# Reading a Nanobody Interface, One Substitution at a Time

## The target and its site

The target is a helix-turn-helix domain-containing protein from Bacilli, possibly one domain of a longer chain. Helix-turn-helix domains are best known for binding DNA. The binder is a nanobody, a single antibody domain that makes contact mainly through three loops: CDR1, CDR2 and CDR3.

Nothing here has been made or tested in a laboratory: every structure is a model, and every effect on binding is a prediction.

Target sequence: MNILSEEFQQQLVDSVADQVSKTFSVMSDKAKKRYLRYSKEAPSYCCVSQGTFNTWVVEYQIPVSIIGGVKIVDTNDLDQFISKHKI

Starting binder: DVQLVESGGGLVQPGGSLRLSCAYSGSIYNPDFVDWYRQAPGKERELVAGIGTGDAGEADSTNYADSVKGRFTISRDSAKNTVYLQMNSLKPEDTAVYYCNALKIVRGYLEAYWGQGTQVTVSS

Predicted complex (target, then binder):
């Protein structure tokens, strides 16, 4: 009784490779968050410290949402802010 | 009707310690951040340390300027509406006016409230 034929083994490898590729694509898309936590996530998105980010939010009036005690920032607002300060 | 009152400044020898307090009162309740800034004569105001209120179910966060990391510790006592800055191993370059800054999200925007400042002098 054969355990697996070479052709069947190749079909399994191809199927797994296809599934991994599809899963990676889905995971890559989900890694592009629209909404970030104000603390740590939003400063990290902008590549600045929390203190610098707070200064930007106050000075340039970047909108912040509070939902159930969670502070959220929209990346579209961050991108627009950064875009306006290109030199 | 928001008030921030700093205290605990003074004259101290190099290597000494001071503990600054920032008491917040009025309509500000549970500020989202409380930061300490300092400004030495002839220099720009710089962030020293900050403490951020964690989102629901999360711990508070802290951050420090590289120049004070390991020497200064920021902490909060929410029951007393007070934030502390413990300053150890003080150096002459720590001489400055220290300002408390409270940040609160109001109607979708972060608003800043400043104290009057307290003088810290590190000198022999």
């Amino acid at each position: 009784m054969n355990i697996l034929s070479e052709e069947f083994q190749q079909q399994l490898v191809d199927s797994v490779a296809d599934q991994v590729s599809k899963t990676f694509s889905v995971m890559s898309d989900k890694a592009k968050k629209r909404y970030l936590r104000y603390s740590k996530e939003a400063p990290s998105y902008c590549c600045v410290s929390q203190g610098t980010f707070n200064t930007w939010v106050v000075e340039y009036q970047i909108p912040v949402s509070i939902i159930g005690g969670v502070k959220i920032v929209d990346t579209n607002d961050l991108d627009q802010f950064i875009s306006k300060h290109k030199i | 009707d928001v008030q921030l009152v700093e205290s605990g400044g003074g004259l101290v020898q190099p290597g000494g310690s001071l503990r600054l307090s920032c008491a917040y009162s009025g309509s500000i309740y549970n500020p989202d951040f409380v930061d300490w800034y300092r400004q030495a004569p002839g220099k720009e105001r710089e962030l020293v340390a900050g403490i951020g209120t964690g989102d629901a179910g999360e711990a508070d966060s802290t951050n420090y300027a590289d120049s004070v990391k390991g020497r200064f510790t920021i902490s909060r006592d929410s029951a007393k509406n007070t934030v502390y800055l413990q300053m150890n191993s003080l150096k002459p370059e720590d001489t400055a006016v220290y300002y408390c800054n409270a940040l609160k999200i109001v109607r979708g925007y972060l608003e800043a409230y400043w104290g009057q400042g307290t003088q810290v002098t590190v000198s022999s």

Residues are numbered sequentially along each chain, not by an antibody scheme. The target site combines helix residues (Q50, N54, V57, V58), strand residues (R37, I66, V70, K71) and loop residues (Y38, Q61 to V64, G68, G69). It is greasy in places and positively charged at R37 and K71.

In the starting model, binder D55 pairs with both of those charges, D32 pairs with K71, and E58 pairs with R37. F33 and L110 cover the helix, while I105 and Y109 cover the loop and strand beside it.

Each trial compares a variant with the parent sequence, the running best. A variant replaces the parent only where the text says so.

## CDR3 at the 61–63 loop

Trial 1. Classify the Y109W variant: affinity-enhancing, affinity-reducing or neutral toward the target?

Prediction: affinity-reducing. In the parent, Y109 lies against target Q61, I62 and P63. With W109 the model offers no placement reliable enough to read contacts from. Tryptophan is larger than tyrosine, so crowding is a possible cause.

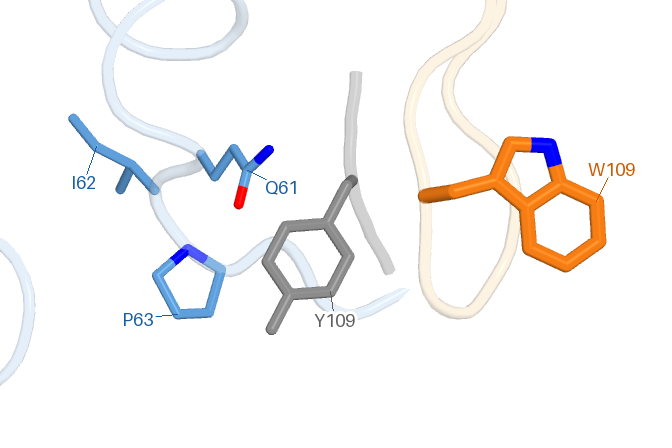
Y109W, with the old side chain in gray, the new one in orange and target residues Q61, I62 and P63 in blue. Only one of the repeated predictions is pictured each time, with dashes for its possible hydrogen bonds; the text goes by what most predictions agree on, which may be fewer bonds.

## CDR1 and CDR2 around K71

Trial 2. Good or bad for binding: D32S/F33W/D55V/L110Y?

Prediction: bad. The parent's D32 pairs with K71, D55 with R37 and K71, F33 rests on Y38, Q50 and N54, and L110 covers N54, V57 and V58. The variant's pose is too uncertain to show what replaces these contacts. Uncharged V55 cannot pair with the target's basic residues, which probably hurts, but the four substitutions cannot be separated.

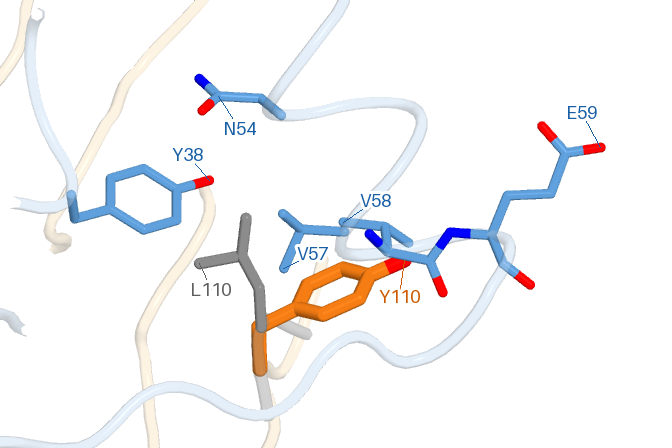
L110Y, laid onto the earlier design's pose, near target residues Y38, N54, V57, V58 and E59.

Trial 3. Thinking about D32W/T53E/D55L/A56Q for the binder. Worth it?

Prediction: probably not; binding is expected to fall. This variant replaces D32 and D55, both paired with K71, along with two neighbors in CDR2. T53 holds K71 through its own backbone, and A56 sits on G69 and shares a backbone-to-backbone hydrogen bond with it. No dependable pose emerges for the variant. Leucine at 55 again gives up a negative charge facing R37 and K71, a likely but unisolated part of the loss.

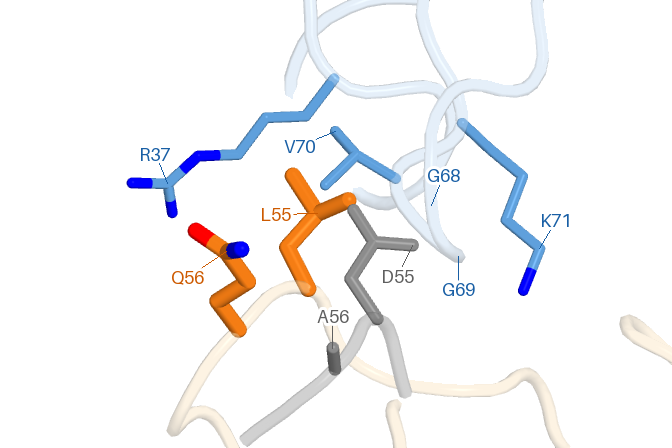
D55L and A56Q near target residues R37, G68, G69, V70 and K71.

Trial 4. Would ordering D55H give a better binder than the parent sequence?

Prediction: no, a worse binder. This time D55 changes alone. Its side chain pairs with R37 and K71, hydrogen-bonds to the backbone of K71 and touches V70. The model is unsure where H55 goes. Histidine carries no negative charge, so losing attraction to the two basic residues is the likely reason.

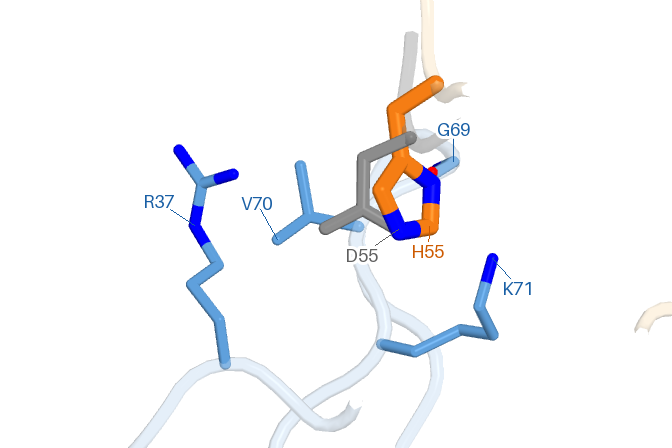
D55H, laid onto the earlier design's pose, near target residues R37, G69, V70 and K71.

## The edge of CDR3 and the floor of CDR1

Trial 5. Consider E111F. Does it raise, lower or preserve binding to the target?

Prediction: preserves it. E111, late in CDR3, has no lasting contact with the target, and F111 only grazes V58. The D32 pairing with K71 also disappears from this model. A position so lightly engaged probably has little to gain or lose.

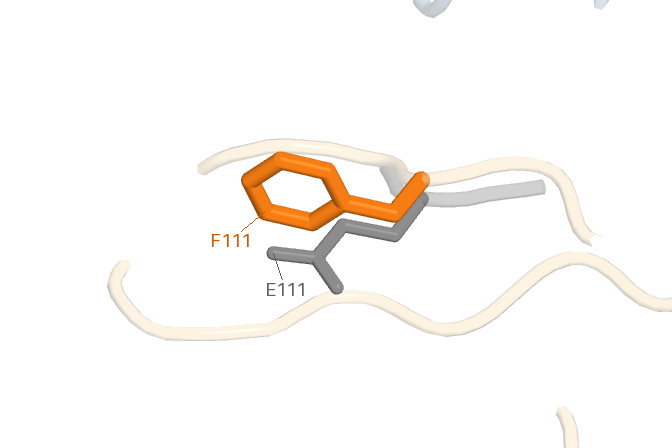
E111F, with no target residue close enough to be drawn.

Trial 6. Classify the D35E variant: affinity-enhancing, affinity-reducing or neutral toward the target?

Prediction: affinity-enhancing, and E35 joins the parent sequence. D35, in CDR1, merely brushes N54 on the target helix; E35 forms a hydrogen bond with it. Glutamate keeps the acid but is longer, which may be what lets it reach. The gain is predicted even though D32 loses its salt bridge with K71.

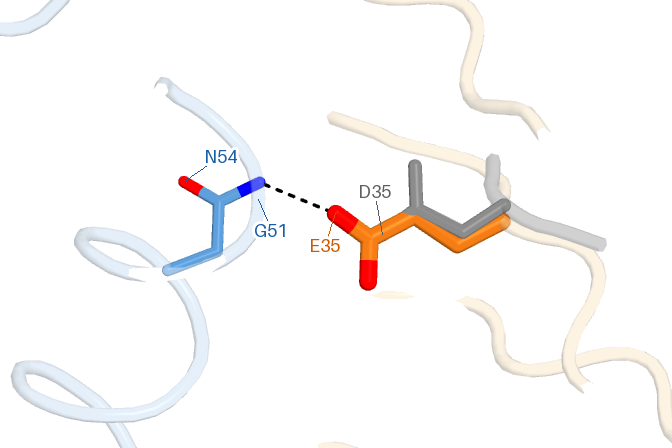
D35E near target residues G51 and N54.

## CDR3 between loop and helix

Trial 7. Good or bad for binding: Y109F?

Prediction: neither good nor bad. F109 keeps the tyrosine's contacts with Q61, I62 and P63. The two side chains differ only by a hydroxyl group, which therefore seems dispensable here. The parent keeps Y109.

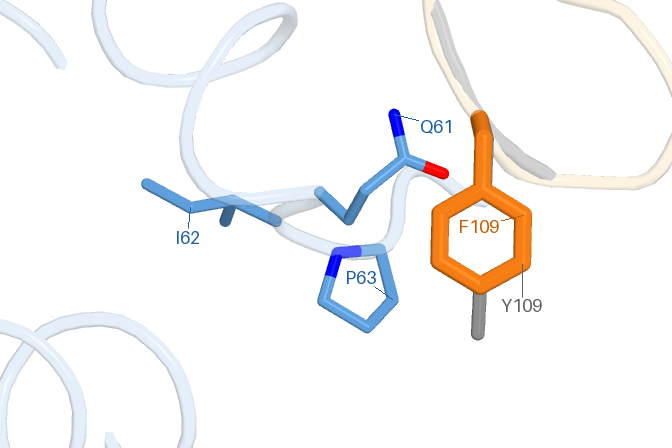
Y109F near target residues Q61, I62 and P63.

Trial 8. Thinking about E35N/L103Y/I105V/L110D. Worth it?

Prediction: probably not; a large drop in binding is expected. The parent's E35 hydrogen-bonds to N54, L103 also meets N54, I105 covers V64, I66 and K71, and L110 covers N54, V57 and V58. None of the replacements can be placed with confidence. Putting a charged aspartate at 110, beside two valines, is a plausible contributor, though the combination hides each share.

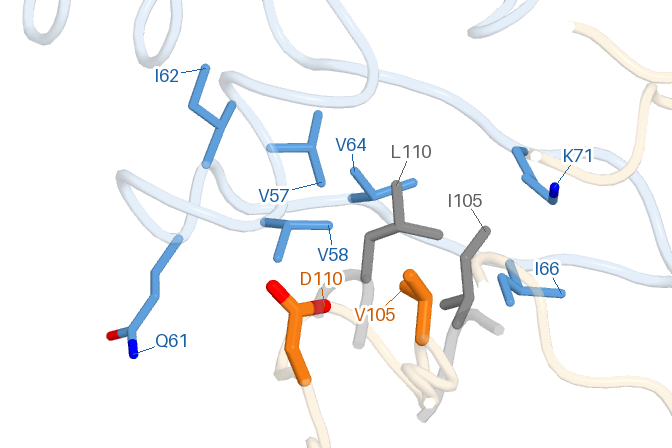
I105V and L110D near target residues V57, V58, Q61, I62, V64, I66 and K71.

Trial 9. Would ordering Y109W, now alongside E35, give a better binder than the parent sequence?

Prediction: no, a much worse binder. Here the pose can be read: W109 keeps Q61 but loses I62 and P63, while D32 settles against K71. The bulkier tryptophan apparently suits this loop less well than a single ring.

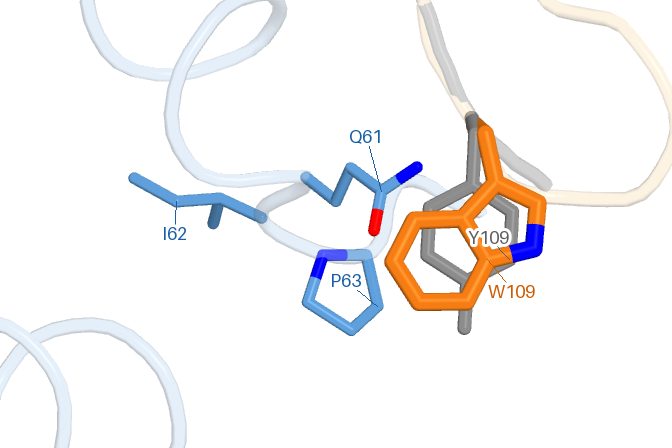
Y109W near target residues Q61, I62 and P63.

## CDR2 at the glycine turn

Trial 10. Consider A56D. Does it raise, lower or preserve binding to the target?

Prediction: lowers it. A56 rests on G69 and bonds to it backbone to backbone. D56 has only light contact with G68, G69 and V70, and that hydrogen bond is no longer seen. D32 gains contact with K71, evidently without making up the difference. A larger, charged side chain seems a poor substitute for small alanine.

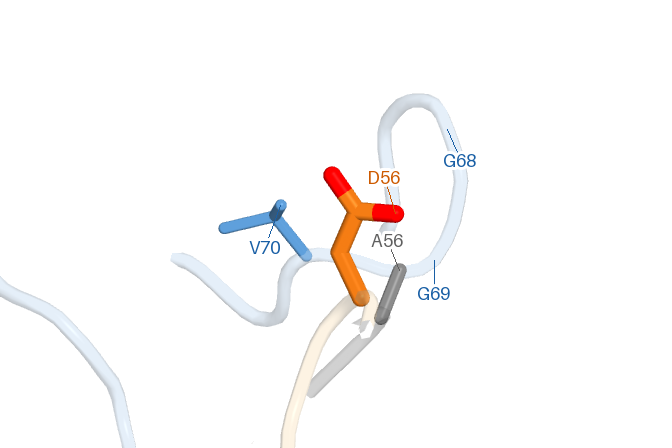
A56D near target residues G68, G69 and V70.

## The CDR3 core

Trial 11. Classify the L110F variant: affinity-enhancing, affinity-reducing or neutral toward the target?

Prediction: strongly affinity-reducing. L110 fills a space beside N54, V57 and V58; F110 has no trustworthy placement. Both residues are greasy, so hydrophobicity alone is not enough. The bulk of the aromatic ring may be the problem.

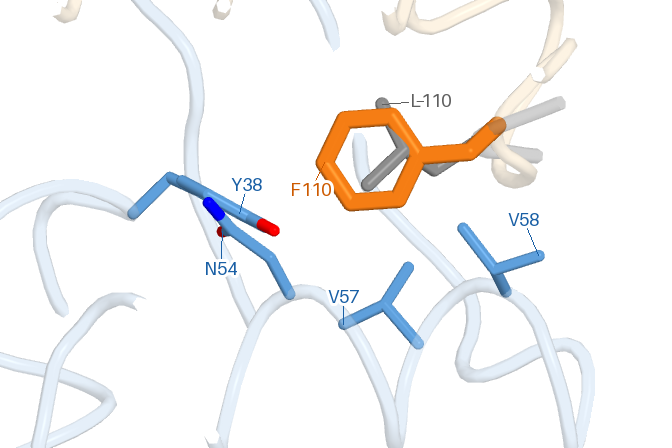
L110F near target residues Y38, N54, V57 and V58.

Trial 12. Good or bad for binding: E58G/I105S/Y109G?

Prediction: bad, by a large margin. E58 pairs with R37, I105 covers V64, I66 and K71, and Y109 covers Q61, I62 and P63. The variant yields no reliable pose. Glycine has no side chain to replace either the charge at 58 or the ring at 109, and serine is small and polar. The loss probably reflects this stripping away, with no way to apportion it.

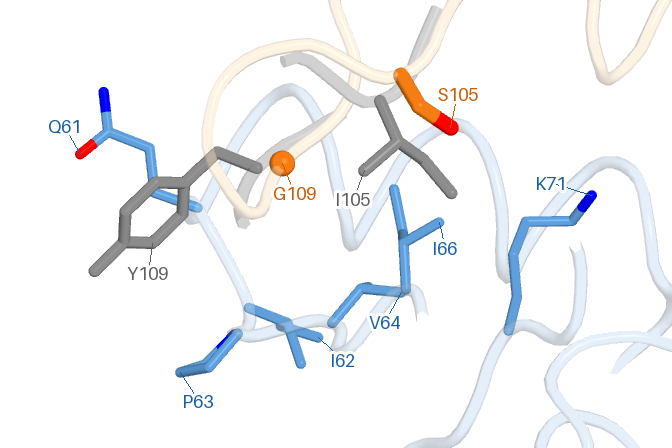
I105S and Y109G near target residues Q61, I62, P63, V64, I66 and K71.

## CDR1 and CDR3 together

Trial 13. Thinking about D32M/I105L/G108V. Worth it?

Prediction: probably, yes; a gain in binding is expected, and all three substitutions enter the parent sequence. D32 was only grazing K71, whereas M32 touches Y38, V64 and K71. L105 keeps V64 and I66 but drops K71. V108 adds P63 and retains the backbone hydrogen bond with V64. Nearby, L103 gains V58, L110 trades N54 and V58 for Y38, and Y109 loses I62. Added nonpolar contact may explain the gain, but no single substitution can claim it.

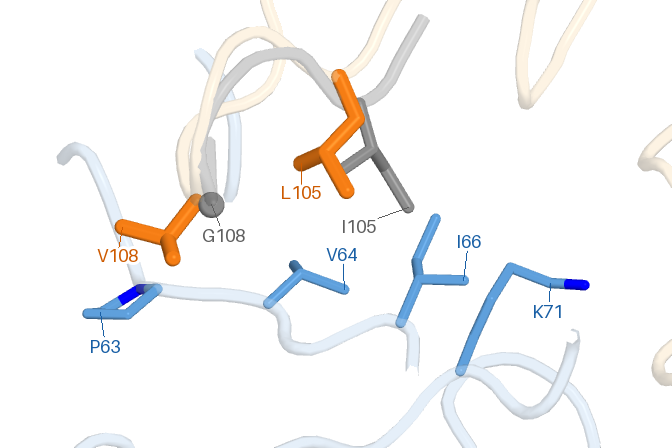
I105L and G108V near target residues P63, V64, I66 and K71.

Trial 14. Would ordering F33W/E58W/L110I/A112P give a better binder than the parent sequence?

Prediction: no, a far worse binder. F33 sits on Y38, Q50 and N54; E58 now pairs with both R37 and K40; L110 touches Y38 and V57; A112 just reaches V58. The new arrangement cannot be modelled with confidence. Tryptophan at 58 cannot form those salt bridges, a probable cost among four simultaneous substitutions.

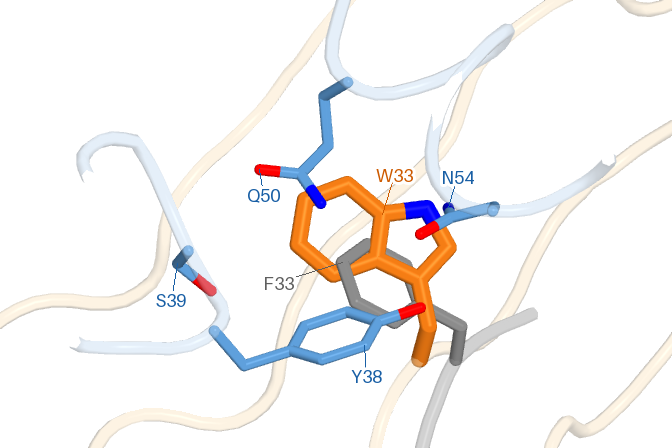
F33W near target residues Y38, S39, Q50 and N54.

Trial 15. Consider F33A/E35T/G54S/A56T. Does it raise, lower or preserve binding to the target?

Prediction: lowers it greatly. The parent's F33 covers Y38, Q50 and N54, E35 hydrogen-bonds to N54, G54 skims K71, and A56 holds G69. The variant's contacts cannot be read reliably. Alanine at 33 removes a whole aromatic ring, which likely matters, though the other three changes blur the picture.

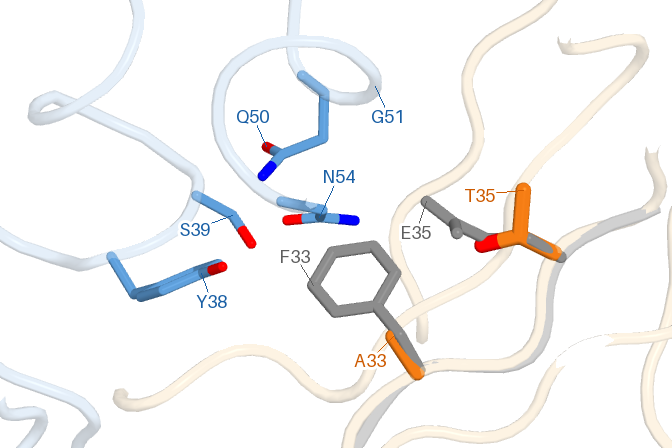
F33A and E35T, laid onto the earlier design's pose, near target residues Y38, S39, Q50, G51 and N54.

Trial 16. Classify the M32F/D55N/A56T/L105Y variant: affinity-enhancing, affinity-reducing or neutral toward the target?

Prediction: strongly affinity-reducing. M32 touches Y38, V64 and K71; D55 pairs with R37 and K71; A56 meets G69; L105 covers V64 and I66. No firm pose is available for their replacements. Asparagine is close to aspartate in size but uncharged, so the lost salt bridges are a likely part of the damage.

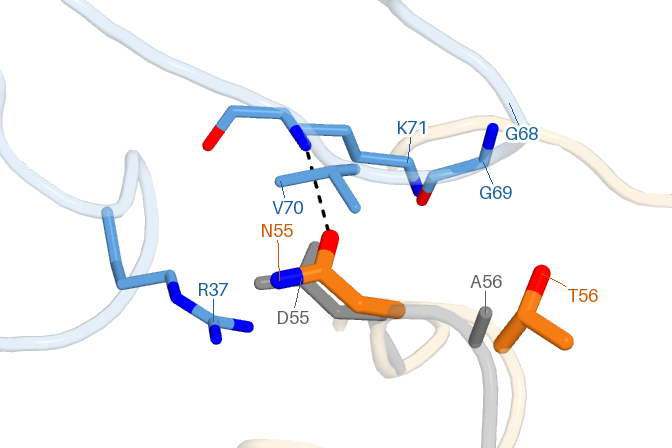
D55N and A56T near target residues R37, G68, G69, V70 and K71.

Trial 17. Good or bad for binding: Y29D/V106I/Y109F/E111F?

Prediction: good, and all four substitutions enter the parent sequence. Positions 29, 106 and 111 have no steady target contact before or after, and F109 keeps the tyrosine's hold on Q61 and P63. L110 regains V58 and gives up Y38. These contacts do not clearly explain the gain. Y109F and E111F each looked neutral alone in earlier parents, and Y29D and V106I are never tested separately.

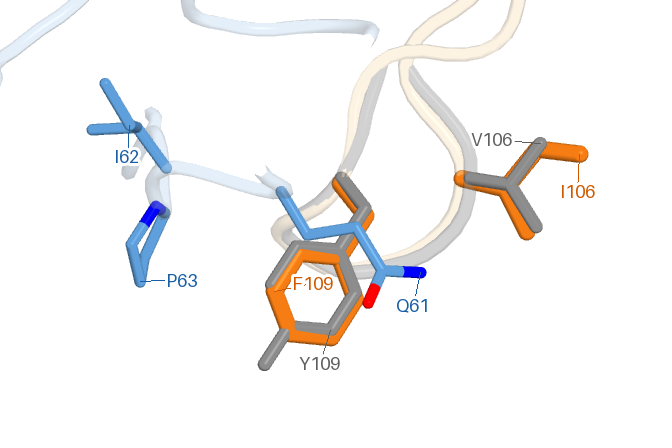
Y109F and V106I near target residues Q61, I62 and P63.

Trial 18. Thinking about G54D/D55E/A56S/F109G. Worth it?

Prediction: probably not; binding is expected to fall sharply. G54 lightly touches K71, D55 pairs with R37 and K71, A56 holds G69, and F109 covers Q61 and P63. The variant gives no dependable pose. E55 keeps its negative charge, so charge loss is not the explanation there; losing the ring at 109 is a likelier factor, though not an isolated one.

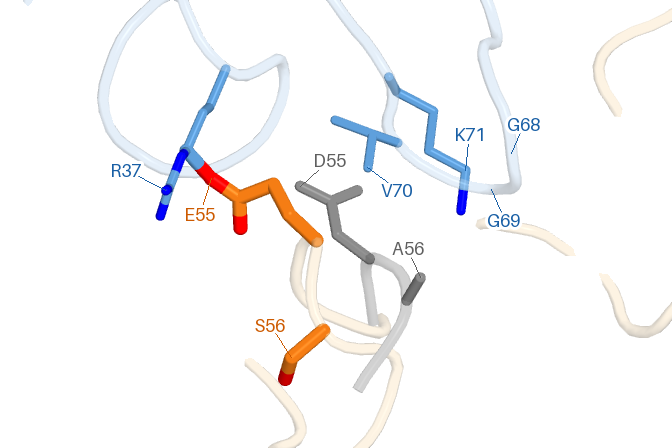
D55E and A56S near target residues R37, G68, G69, V70 and K71.

## The final design

The overall best is the variant from trial 17, predicted to bind far better than the starting design. It carries Y29D, D32M, D35E, I105L, V106I, G108V, Y109F and E111F.

Final binder: DVQLVESGGGLVQPGGSLRLSCAYSGSIDNPMFVEWYRQAPGKERELVAGIGTGDAGEADSTNYADSVKGRFTISRDSAKNTVYLQMNSLKPEDTAVYYCNALKLIRVFLFAYWGQGTQVTVSS

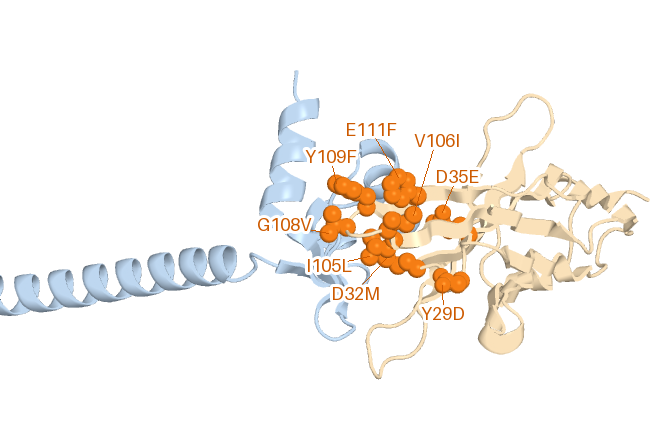
The whole final complex, target in pale blue and binder in pale orange, with side chains that differ from the start as orange spheres.

## What this target wants from a binder

The predictions favor acids facing the basic patch. D55, set against R37 and K71, is the clearest case: histidine alone lowers predicted binding, and every combination replacing D55 does too, including the one with glutamate. E58, facing R37 and K40, is lost only in combinations, so its own weight is less certain.

Toward the helix, they favor F33 over Y38, Q50 and N54, E35 bonded to N54, and leucine at 110 beside V57 and V58. The single-substitution evidence supports E35 over aspartate and L110 over phenylalanine; F33 is changed only within losing groups.

Along the 61–66 stretch, position 109 wants a single aromatic ring. Tyrosine and phenylalanine look equivalent, while tryptophan does worse both times. M32, L105 and V108 arrive together in a predicted gain, so they are best kept as a set.

Beside G69, small A56 is the safer choice: aspartate alone is unfavorable, and larger or more polar replacements appear only in losing combinations. Things to avoid, then, are removing the charge at 55, adding bulk at 109 or 110, and changing several contact residues at once when the aim is to learn which one matters.